# Designing a minibinder for a putative pre-16S rRNA nuclease

Our target is a putative pre-16S rRNA nuclease from Pseudomonadota.

Target sequence: MSNVIGFDYGECRIGVAIGVPSAGTASPLTTLVVPSSGTPWDKIDQIIGQWHPDALVVGRVEHHTQDQGRIKQHVRNFCKALQRRYRLPVETVDESFSSARAYALLKDMRARGQRRKIRKTDIDKAAAAIILQSWFACHDGLPAERGTS

Starting binder: SDEVDELVDLVLEARSSLRIQIIMRMIYDANGGNLEKAKKVYERMREKLKERGASPEKIRELEEAYEIVVKYVQ

A model of the two together, with the target as the first chain:
């Protein structure tokens, strides 16, 4: 398994990250704007075609205190659409700020970003990268089992 | 413009607790990894959220995000 794409799904914007499970690294990639016409599948097609991921990961919405039913259903629909469109494994993970690599990732982003403001798009793609780091933490050792044959 | 007001806007617009956690971590970094400076920014943000009538839940999400920063810098 060479590449994985992570998504932080939102109704207005989708954060995207690229990860390498064997190296345990995740990098923010981009933020996609969601137009009124719906999910920008043409742009997601370009990303999938460029990176050729072996699996897709989407952040799971938990602790729902507002329009939770709606966003939860939209995330579920997005996962199903990804699966149907690309015929790739699609997994969800709980979002957590739980690893030294996620911590280092954010520090590295700030070091590269020069002197600048915190922007929504930076937050979106950072969230996607942290979602991938959470997925790696849940799957530690899995590539070793599958890679022995 | 007041930079704290812009940060409060980001928190109010955040669609998940993870985003608020990322915002708070970025605030810590922007203050040179100085927790006391970050705490002062956090306290001002919390006060402004209350002034703007933010829900108790949103305020709690910011409080939890700050506690996560404290946890990871120990």
């Amino acid at each position: 398994m060479s590449n994985v794409i992570g998504f932080d799904y939102g109704e207005c914007r989708i954060g995207v990250a690229i990860g390498v499970p064997s190296a345990g690294t995740a990098s923010p990639l981009t933020t996609l704007v969601v137009p009124s016409s719906g999910t920008p599948w043409d742009k997601i097609d370009q990303i999938i075609g460029q990176w050729h991921p072996d699996a897709l990961v989407v952040g799971r919405v938990e602790h729902h205190t507002q329009d939770q039913g709606r966003i939860k259903q939209h995330v579920r629909n997005f996962c199903k659409a990804l699966q149907r469109r690309y015929r790739l494994p699609v997994e969800t993970v709980d979002e957590s700020f739980s690893s030294a690599r996620a911590y280092a990732l954010l520090k590295d982003m700030r070091a590269r970003g020069q002197r600048r403001k915190i922007r929504k798009t930076d937050i979106d793609k950072a969230a996607a990268a942290i979602i991938l780091q959470s997925w790696f933490a849940c799957h530690d050792g899995l590539p070793a089992e599958r890679g022995t044959s | 413009s007041d930079e704290v007001d812009e940060l409060v806007d980001l928190v109010l617009e955040a669609r998940s607790s993870l985003r608020i956690q990322i915002i708070m971590r970025m605030i810590y970094d922007a203050n040179g990894g100085n927790l006391e400076k970050a705490k002062k920014v956090y306290e001002r943000m919390r006060e402004k959220l209350k002034e703007r009538g933010a829900s108790p839940e949103k305020i709690r999400e910011l409080e939890e995000a700050y506690e996560i920063v404290v946890k990871y810098v120990q």

Every structure and binding outcome we look at is a model's prediction, not a measurement.

## Step 1: Glu13Met and Ala30Asp

We begin with Glu13Met and Ala30Asp, which together are predicted to be harmless. In binder helix 1, Met13 rests against the target's Lys120, where glutamate formed a salt bridge. In helix 2, Asp30 forms a salt bridge with the target's Arg110, which alanine only grazed. The gain may offset the loss. The starting binder remains our working design.

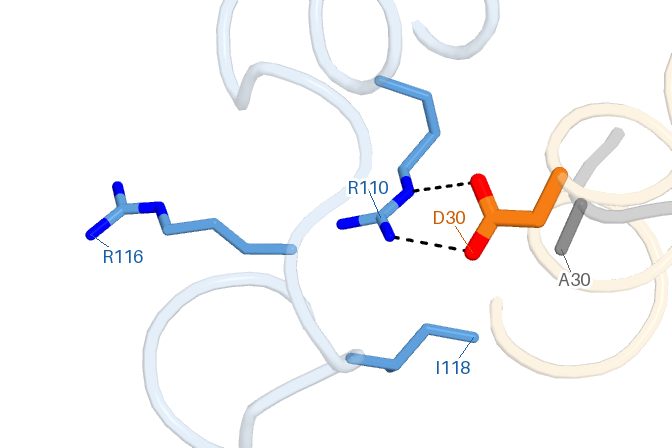
Ala30Asp beside the target's Arg110, Arg116 and Ile118, with the old side chain gray, the new one orange and target residues blue. Here and below, any dashes link polar atoms that lie close in one sampled model; the text goes by what most predictions agree on, which may be fewer bonds.

## Step 2: Glu6Ala and Arg19Glu

Glu6Ala with Arg19Glu is strongly disfavored by the calculation, and no reliable complex emerges. Glu6, in helix 1, had paired with the target's Lys117. Arg19, in helix 2, had bridged the target's Asp8 and Asp124 while leaning on Ile123. A glutamate facing those aspartates would plausibly be repelled, though either mutation could contribute. We keep neither.

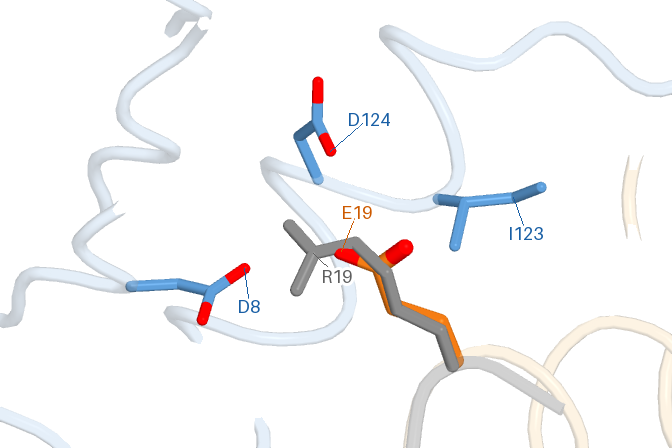
Arg19Glu, laid onto the earlier pose, with the target's Asp8, Ile123 and Asp124.

## Step 3: Arg15Ser and Arg19Asn

Arg15Ser plus Arg19Asn is predicted to be very harmful, again leaving the binder's placement uncertain. Arg15, in the loop before helix 2, had its own salt bridge to the target's Asp8. Serine and asparagine can hydrogen-bond, but they may be too short to replace the arginines here. The working design stands.

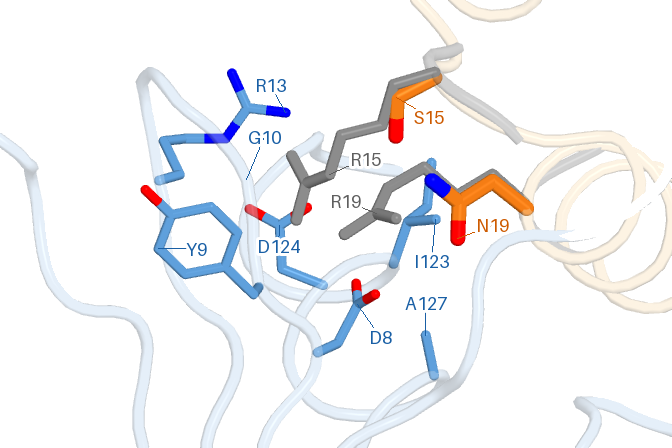
Arg15Ser and Arg19Asn, laid onto the earlier pose, near the target's Asp8, Arg13 and Asp124.

## Step 4: Arg15Lys and Ile22Val

The calculation disfavors Arg15Lys with Ile22Val. Lys15 actually gains partners, bridging the target's Glu95 as well as Asp8 and hydrogen-bonding to the Tyr9 backbone. But look at helix 2. Ile22 sat among the target's Ile123, Ala126, Ala127 and Ile130, and the smaller valine keeps only Ile123 of these while picking up Leu106. Binder Leu10 also loses the target's Ile118. Poorer hydrophobic packing may outweigh the polar gains, and we drop the pair.

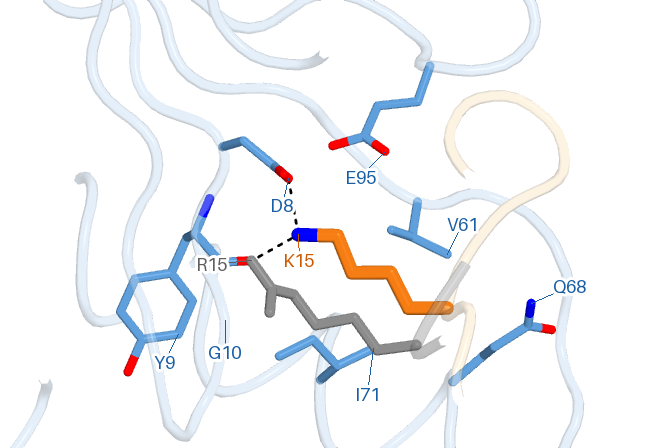
Arg15Lys among the target's Asp8, Tyr9, Val61, Gln68, Ile71 and Glu95.

## Step 5: Arg19Ile and Met26Val

Next come Arg19Ile and Met26Val, predicted to be severely harmful, with no dependable binding arrangement. Isoleucine offers no hydrogen bonds to the target's aspartates. Valine, further along helix 2, probably lacks the reach that let Met26 lie against the target's Ile118, Asp122 and Ile123. We cannot separate these costs, and both mutations are discarded.

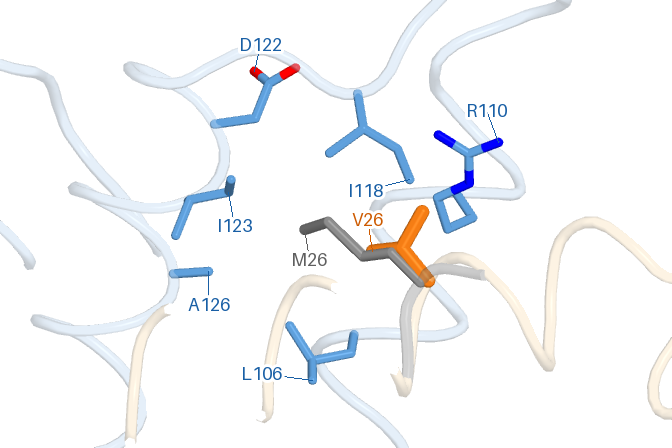
Met26Val, laid onto the earlier pose, near the target's Ile118, Asp122 and Ile123.

## Step 6: Arg15His and Arg19Gln

Arg15His together with Arg19Gln is favored by the calculation. His15 hydrogen-bonds to the target's Asp8 and the Tyr9 backbone, and nestles along Asp8, Tyr9 and Gly10. Gln19 hydrogen-bonds to Asp8 and Asp124 and still touches Ile123.

Why might giving up salt bridges help? Arg19 also sat near the target's positively charged Arg13. Glutamine plausibly satisfies the aspartates without that repulsion, although histidine's fit could matter just as much. This pair enters the working design.

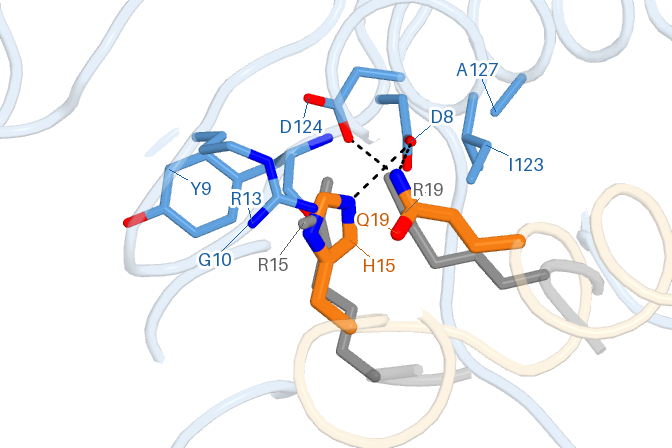
Arg15His and Arg19Gln with the target's Asp8, Tyr9, Gly10, Arg13 and Asp124.

## Step 7: Glu13Asp and Arg25Phe

Glu13Asp and Arg25Phe are jointly predicted to be helpful. The binder's Asp13 keeps the salt bridge to the target's Lys120 and adds one to its Arg13. In helix 2, Arg25 lay on the target's Tyr103 and Leu106, close to the like-charged Arg110. Phenylalanine keeps that packing, extends it to Phe97 and removes the charge. Both mutations seem to suit the target's positive charges, and we carry both forward without knowing which matters more.

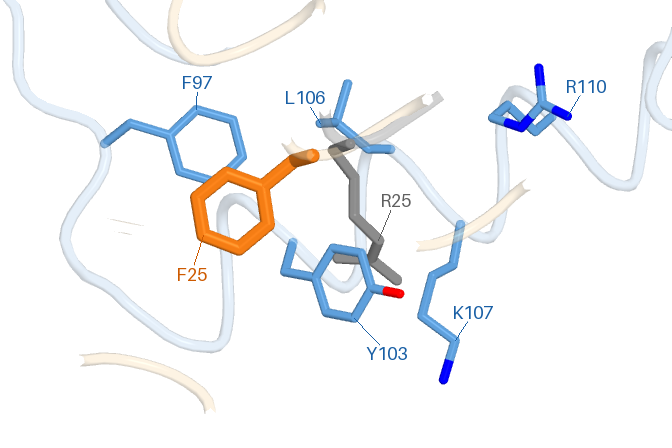
Arg25Phe with the target's Phe97, Tyr103, Leu106 and Arg110.

## Step 8: Leu7Glu and Glu61Lys

Leu7Glu with Glu61Lys makes little difference to the calculation. In helix 1, Leu7 only brushed the target's Ile118, and glutamate finds no lasting partner. In helix 4, Lys61 trades a faint contact with the target's Gln68 for a salt bridge to Glu62. Charge pairs at the rim often earn little, since water competes for them. The working design is unchanged.

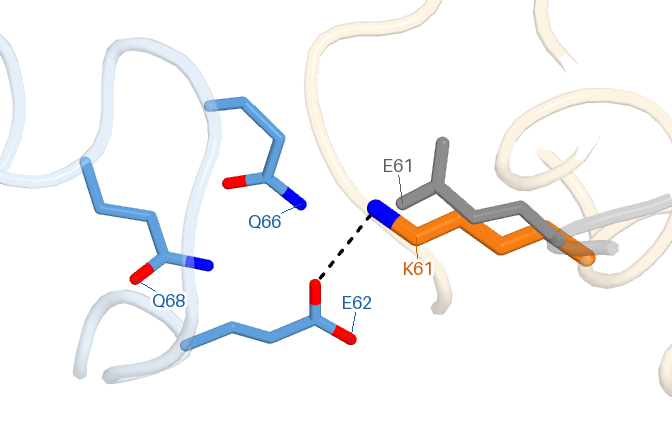
Glu61Lys near the target's Glu62, Gln66 and Gln68.

## Step 9: Ser16Leu and Gln19Phe

Ser16Leu and Gln19Phe are heavily disfavored by the calculation, which cannot place the binder with confidence. Ser16, in the loop, sat at the edge of the target's Asp8 and Glu95. Both replacements bring hydrophobic bulk toward acidic groups, and phenylalanine cannot supply the hydrogen bonds of Gln19. That mismatch is a likely cause. We leave both behind.

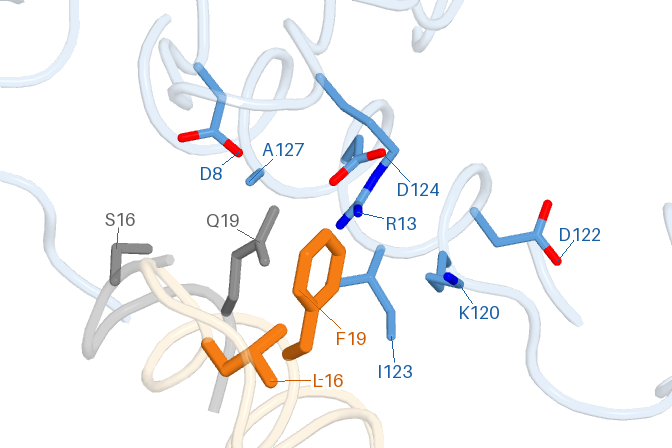
Ser16Leu and Gln19Phe, laid onto the earlier pose, near the target's Asp8, Arg13 and Asp124.

## Step 10: Asp29Leu and Tyr72Phe

Asp29Leu plus Tyr72Phe is predicted to be harmless. In helix 2, Leu29 gives up the salt bridge to the target's Arg110 but lies against Tyr103, Leu106, Lys107 and Arg110, so packing may compensate. In helix 4, Phe72 touches the target's Ala100 and Tyr103 as tyrosine did, suggesting that the hydroxyl is dispensable. With no clear gain, we adopt neither.

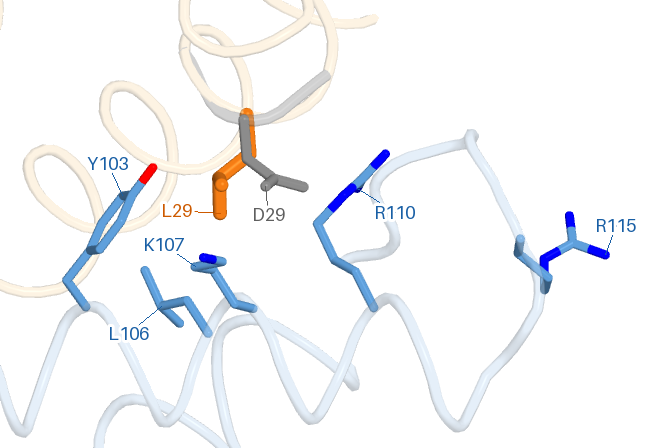
Asp29Leu against the target's Tyr103, Leu106, Lys107 and Arg110.

## Step 11: Gln19Asp and Asp29Lys

Gln19Asp with Asp29Lys is predicted to be very harmful, and the binder docks differently. Asp19 now meets the target's Pro28 and pairs with Lys125, while Lys29 just skims Gln133. In the previous arrangement, Asp19 would face the target's aspartates and Lys29 its Arg110, so repulsion may explain the move. Neither mutation is kept.

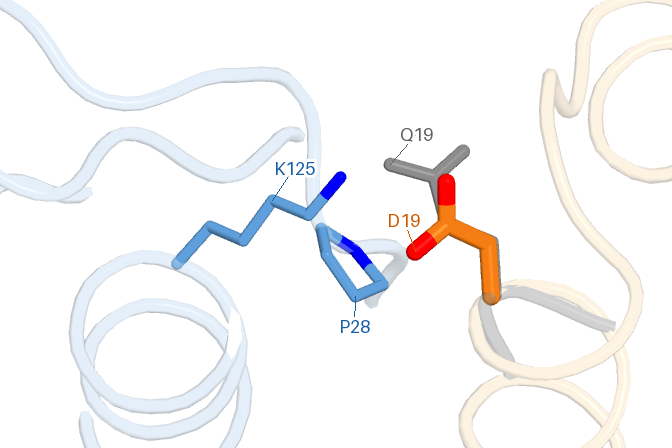
Gln19Asp with the target's Pro28 and Lys125, the old binder laid onto the new pose.

## Step 12: Gln19Ile and Asp29Asn

The calculation strongly disfavors Gln19Ile with Asp29Asn. Ile19 still touches the target's Ile123, but the hydrogen bonds to Asp8 and Asp124 disappear. Asn29 replaces its salt bridge with hydrogen bonds involving the backbone, to the target's Leu106 and Arg110. Binder Gln21 and Ile22 also lose the target's Phe97. Since losing the Asp29 salt bridge was tolerated in step 10, position 19 is the likelier cause. Our working design holds.

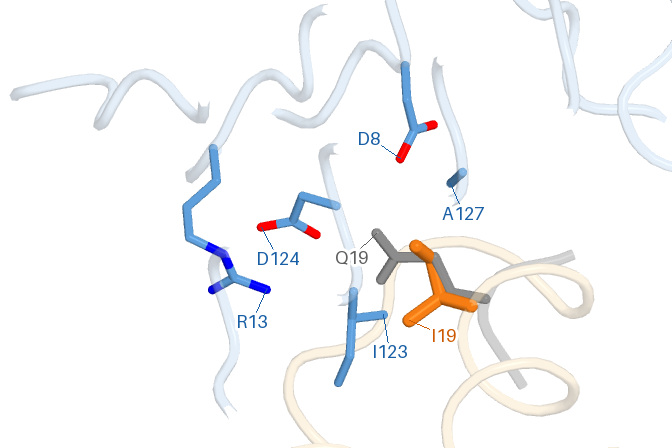
Gln19Ile beside the target's Asp8, Ile123 and Asp124.

## Step 13: Leu7Met and Asp29Lys

Leu7Met and Asp29Lys together are predicted to be harmful. Met7 settles against the target's Ile118. Lys29, however, loses the target's Tyr103 and the salt bridge to Arg110, while staying beside that arginine, and binder Met26 loses Arg110 too. Adding positive charge here is the probable cost, and we set the pair aside.

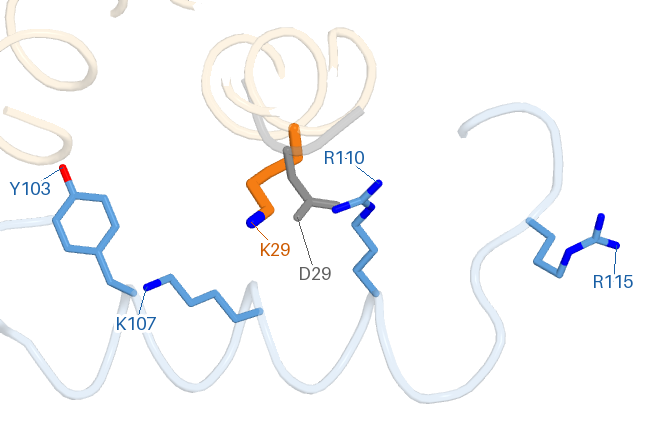
Asp29Lys near the target's Tyr103, Lys107, Arg110 and Arg115.

## Step 14: His15Arg and Gln19Arg

His15Arg and Gln19Arg restore the original arginines, and the calculation disfavors them. The salt bridges to the target's Asp8 and Asp124 return. Yet position 15 packs less extensively, binder Leu18 loses the target's Ile131, and Ile22 loses Phe97. This agrees with step 6 and suggests that the smaller pair lets helix 2 seat more closely. We retain His15 and Gln19.

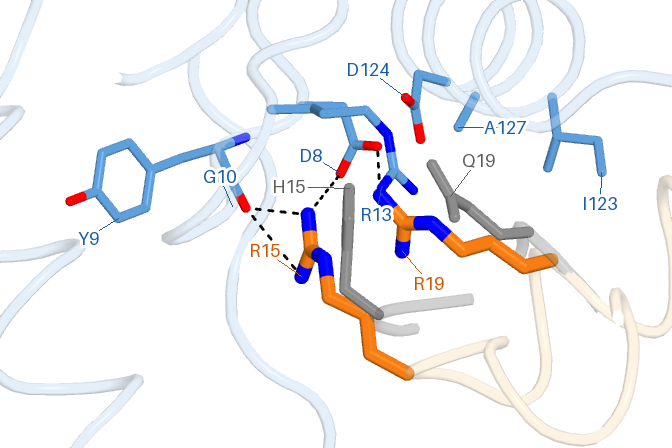
His15Arg and Gln19Arg with the target's Asp8, Tyr9, Gly10, Arg13 and Asp124.

## Step 15: Ile27Thr and Tyr72Arg

Ile27Thr with Tyr72Arg is predicted to be neutral. Position 27, in helix 2, hardly reaches the target's Ile118 with either side chain. Arg72 loses the target's Ala100 but still lies on Tyr103, presumably through its long carbon chain. Both positions look tolerant, and the working design stays as it is.

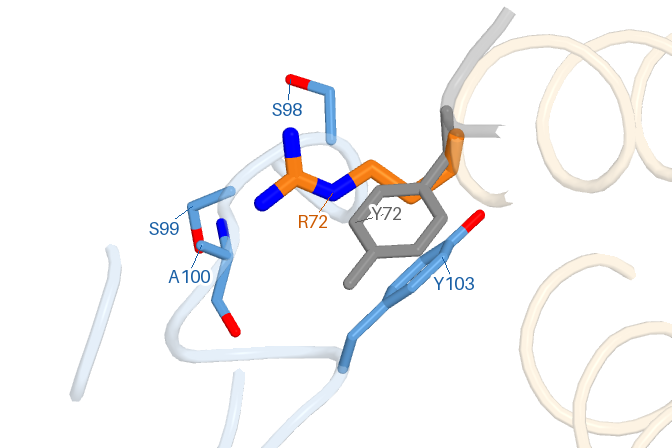
Tyr72Arg near the target's Ser98, Ser99, Ala100 and Tyr103.

## Step 16: Phe25Met and Glu57Asn

The calculation is indifferent to Phe25Met with Glu57Asn. Met25 covers the target's Phe97, Tyr103 and Leu106 as phenylalanine did, so a ring seems unnecessary. In helix 4, Asn57 loses the hydrogen bond to the target's Gln68 and most contact with Thr65, apparently at little cost. Neither is carried forward.

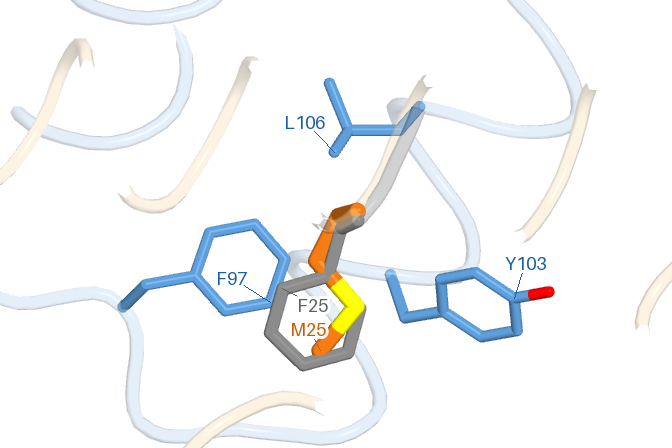
Phe25Met against the target's Phe97, Tyr103 and Leu106.

## Step 17: Phe25Pro and Tyr72His

Phe25Pro plus Tyr72His is predicted to be harmless. Pro25 keeps the target's Phe97 and Tyr103 but loses Leu106, and His72 keeps only Tyr103. Nearby contacts reshuffle, with binder Ile68 gaining the target's Phe97 as Gln21 loses it. Proline usually strains a helix, and the contacts do not really explain this tolerance. We keep the working design.

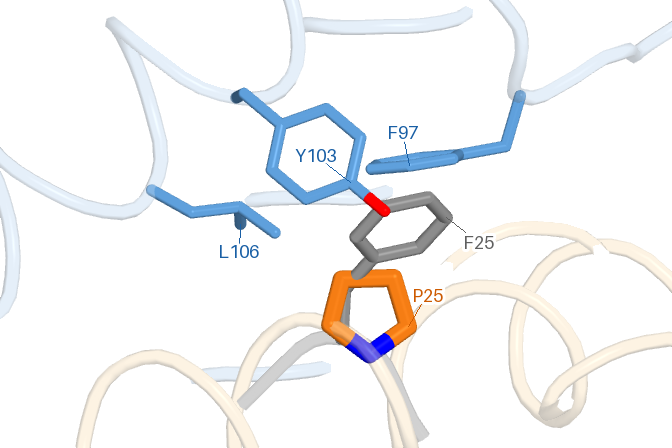
Phe25Pro with the target's Phe97, Tyr103 and Leu106.

## What this target wants from a binder

The best design overall comes from step 7 and carries Glu13Asp, Arg15His, Arg19Gln and Arg25Phe. The calculation favors it over the start by a large margin and models its interface with confidence.

Final binder: SDEVDELVDLVLDAHSSLQIQIIMFMIYDANGGNLEKAKKVYERMREKLKERGASPEKIRELEEAYEIVVKYVQ

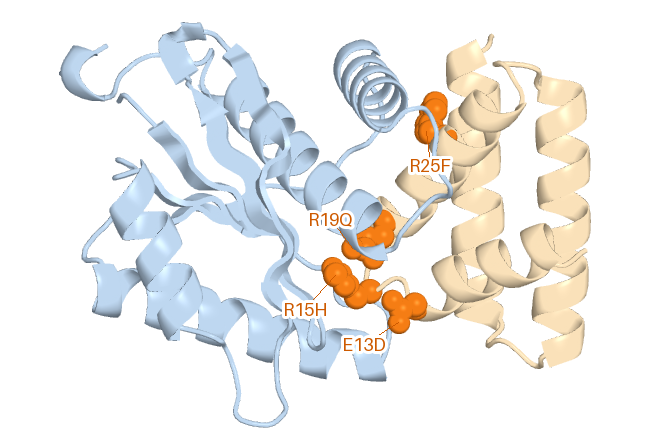
The final complex, with the target pale blue, the binder pale orange and the mutated side chains as orange spheres.

Our mutations always come in pairs, so lessons about single positions are inferences.

At the target's Asp8 and Asp124, the predictions favor hydrogen-bond donors with enough reach: Gln19, partnered by His15. Arginines there serve less well. Every variant with an acidic, short or hydrophobic residue at binder position 19 is strongly disfavored.

Next door, they favor a well-filled hydrophobic core. Binder Leu10, Leu18, Ile22, Ile23 and Met26 cover a target surface that includes Ile118, Ile123, Ala127 and Ile130. Variants that shrink position 22 or 26 to valine are disfavored.

Around the target's positive charges, the favored design uses acids: Glu6 for Lys117, Asp13 for Arg13 and Lys120, and Asp29 for Arg110. Leucine appears acceptable at binder position 29, but lysine is best avoided. Position 25 seems to suit a nonpolar side chain against the target's Phe97 and Tyr103, with its shape mattering little.

Binder positions 7, 27, 30, 57, 61 and 72 appear more forgiving. Above all, the predictions favor satisfying the target's aspartates, keeping the core packed and keeping positive charge away from its arginines.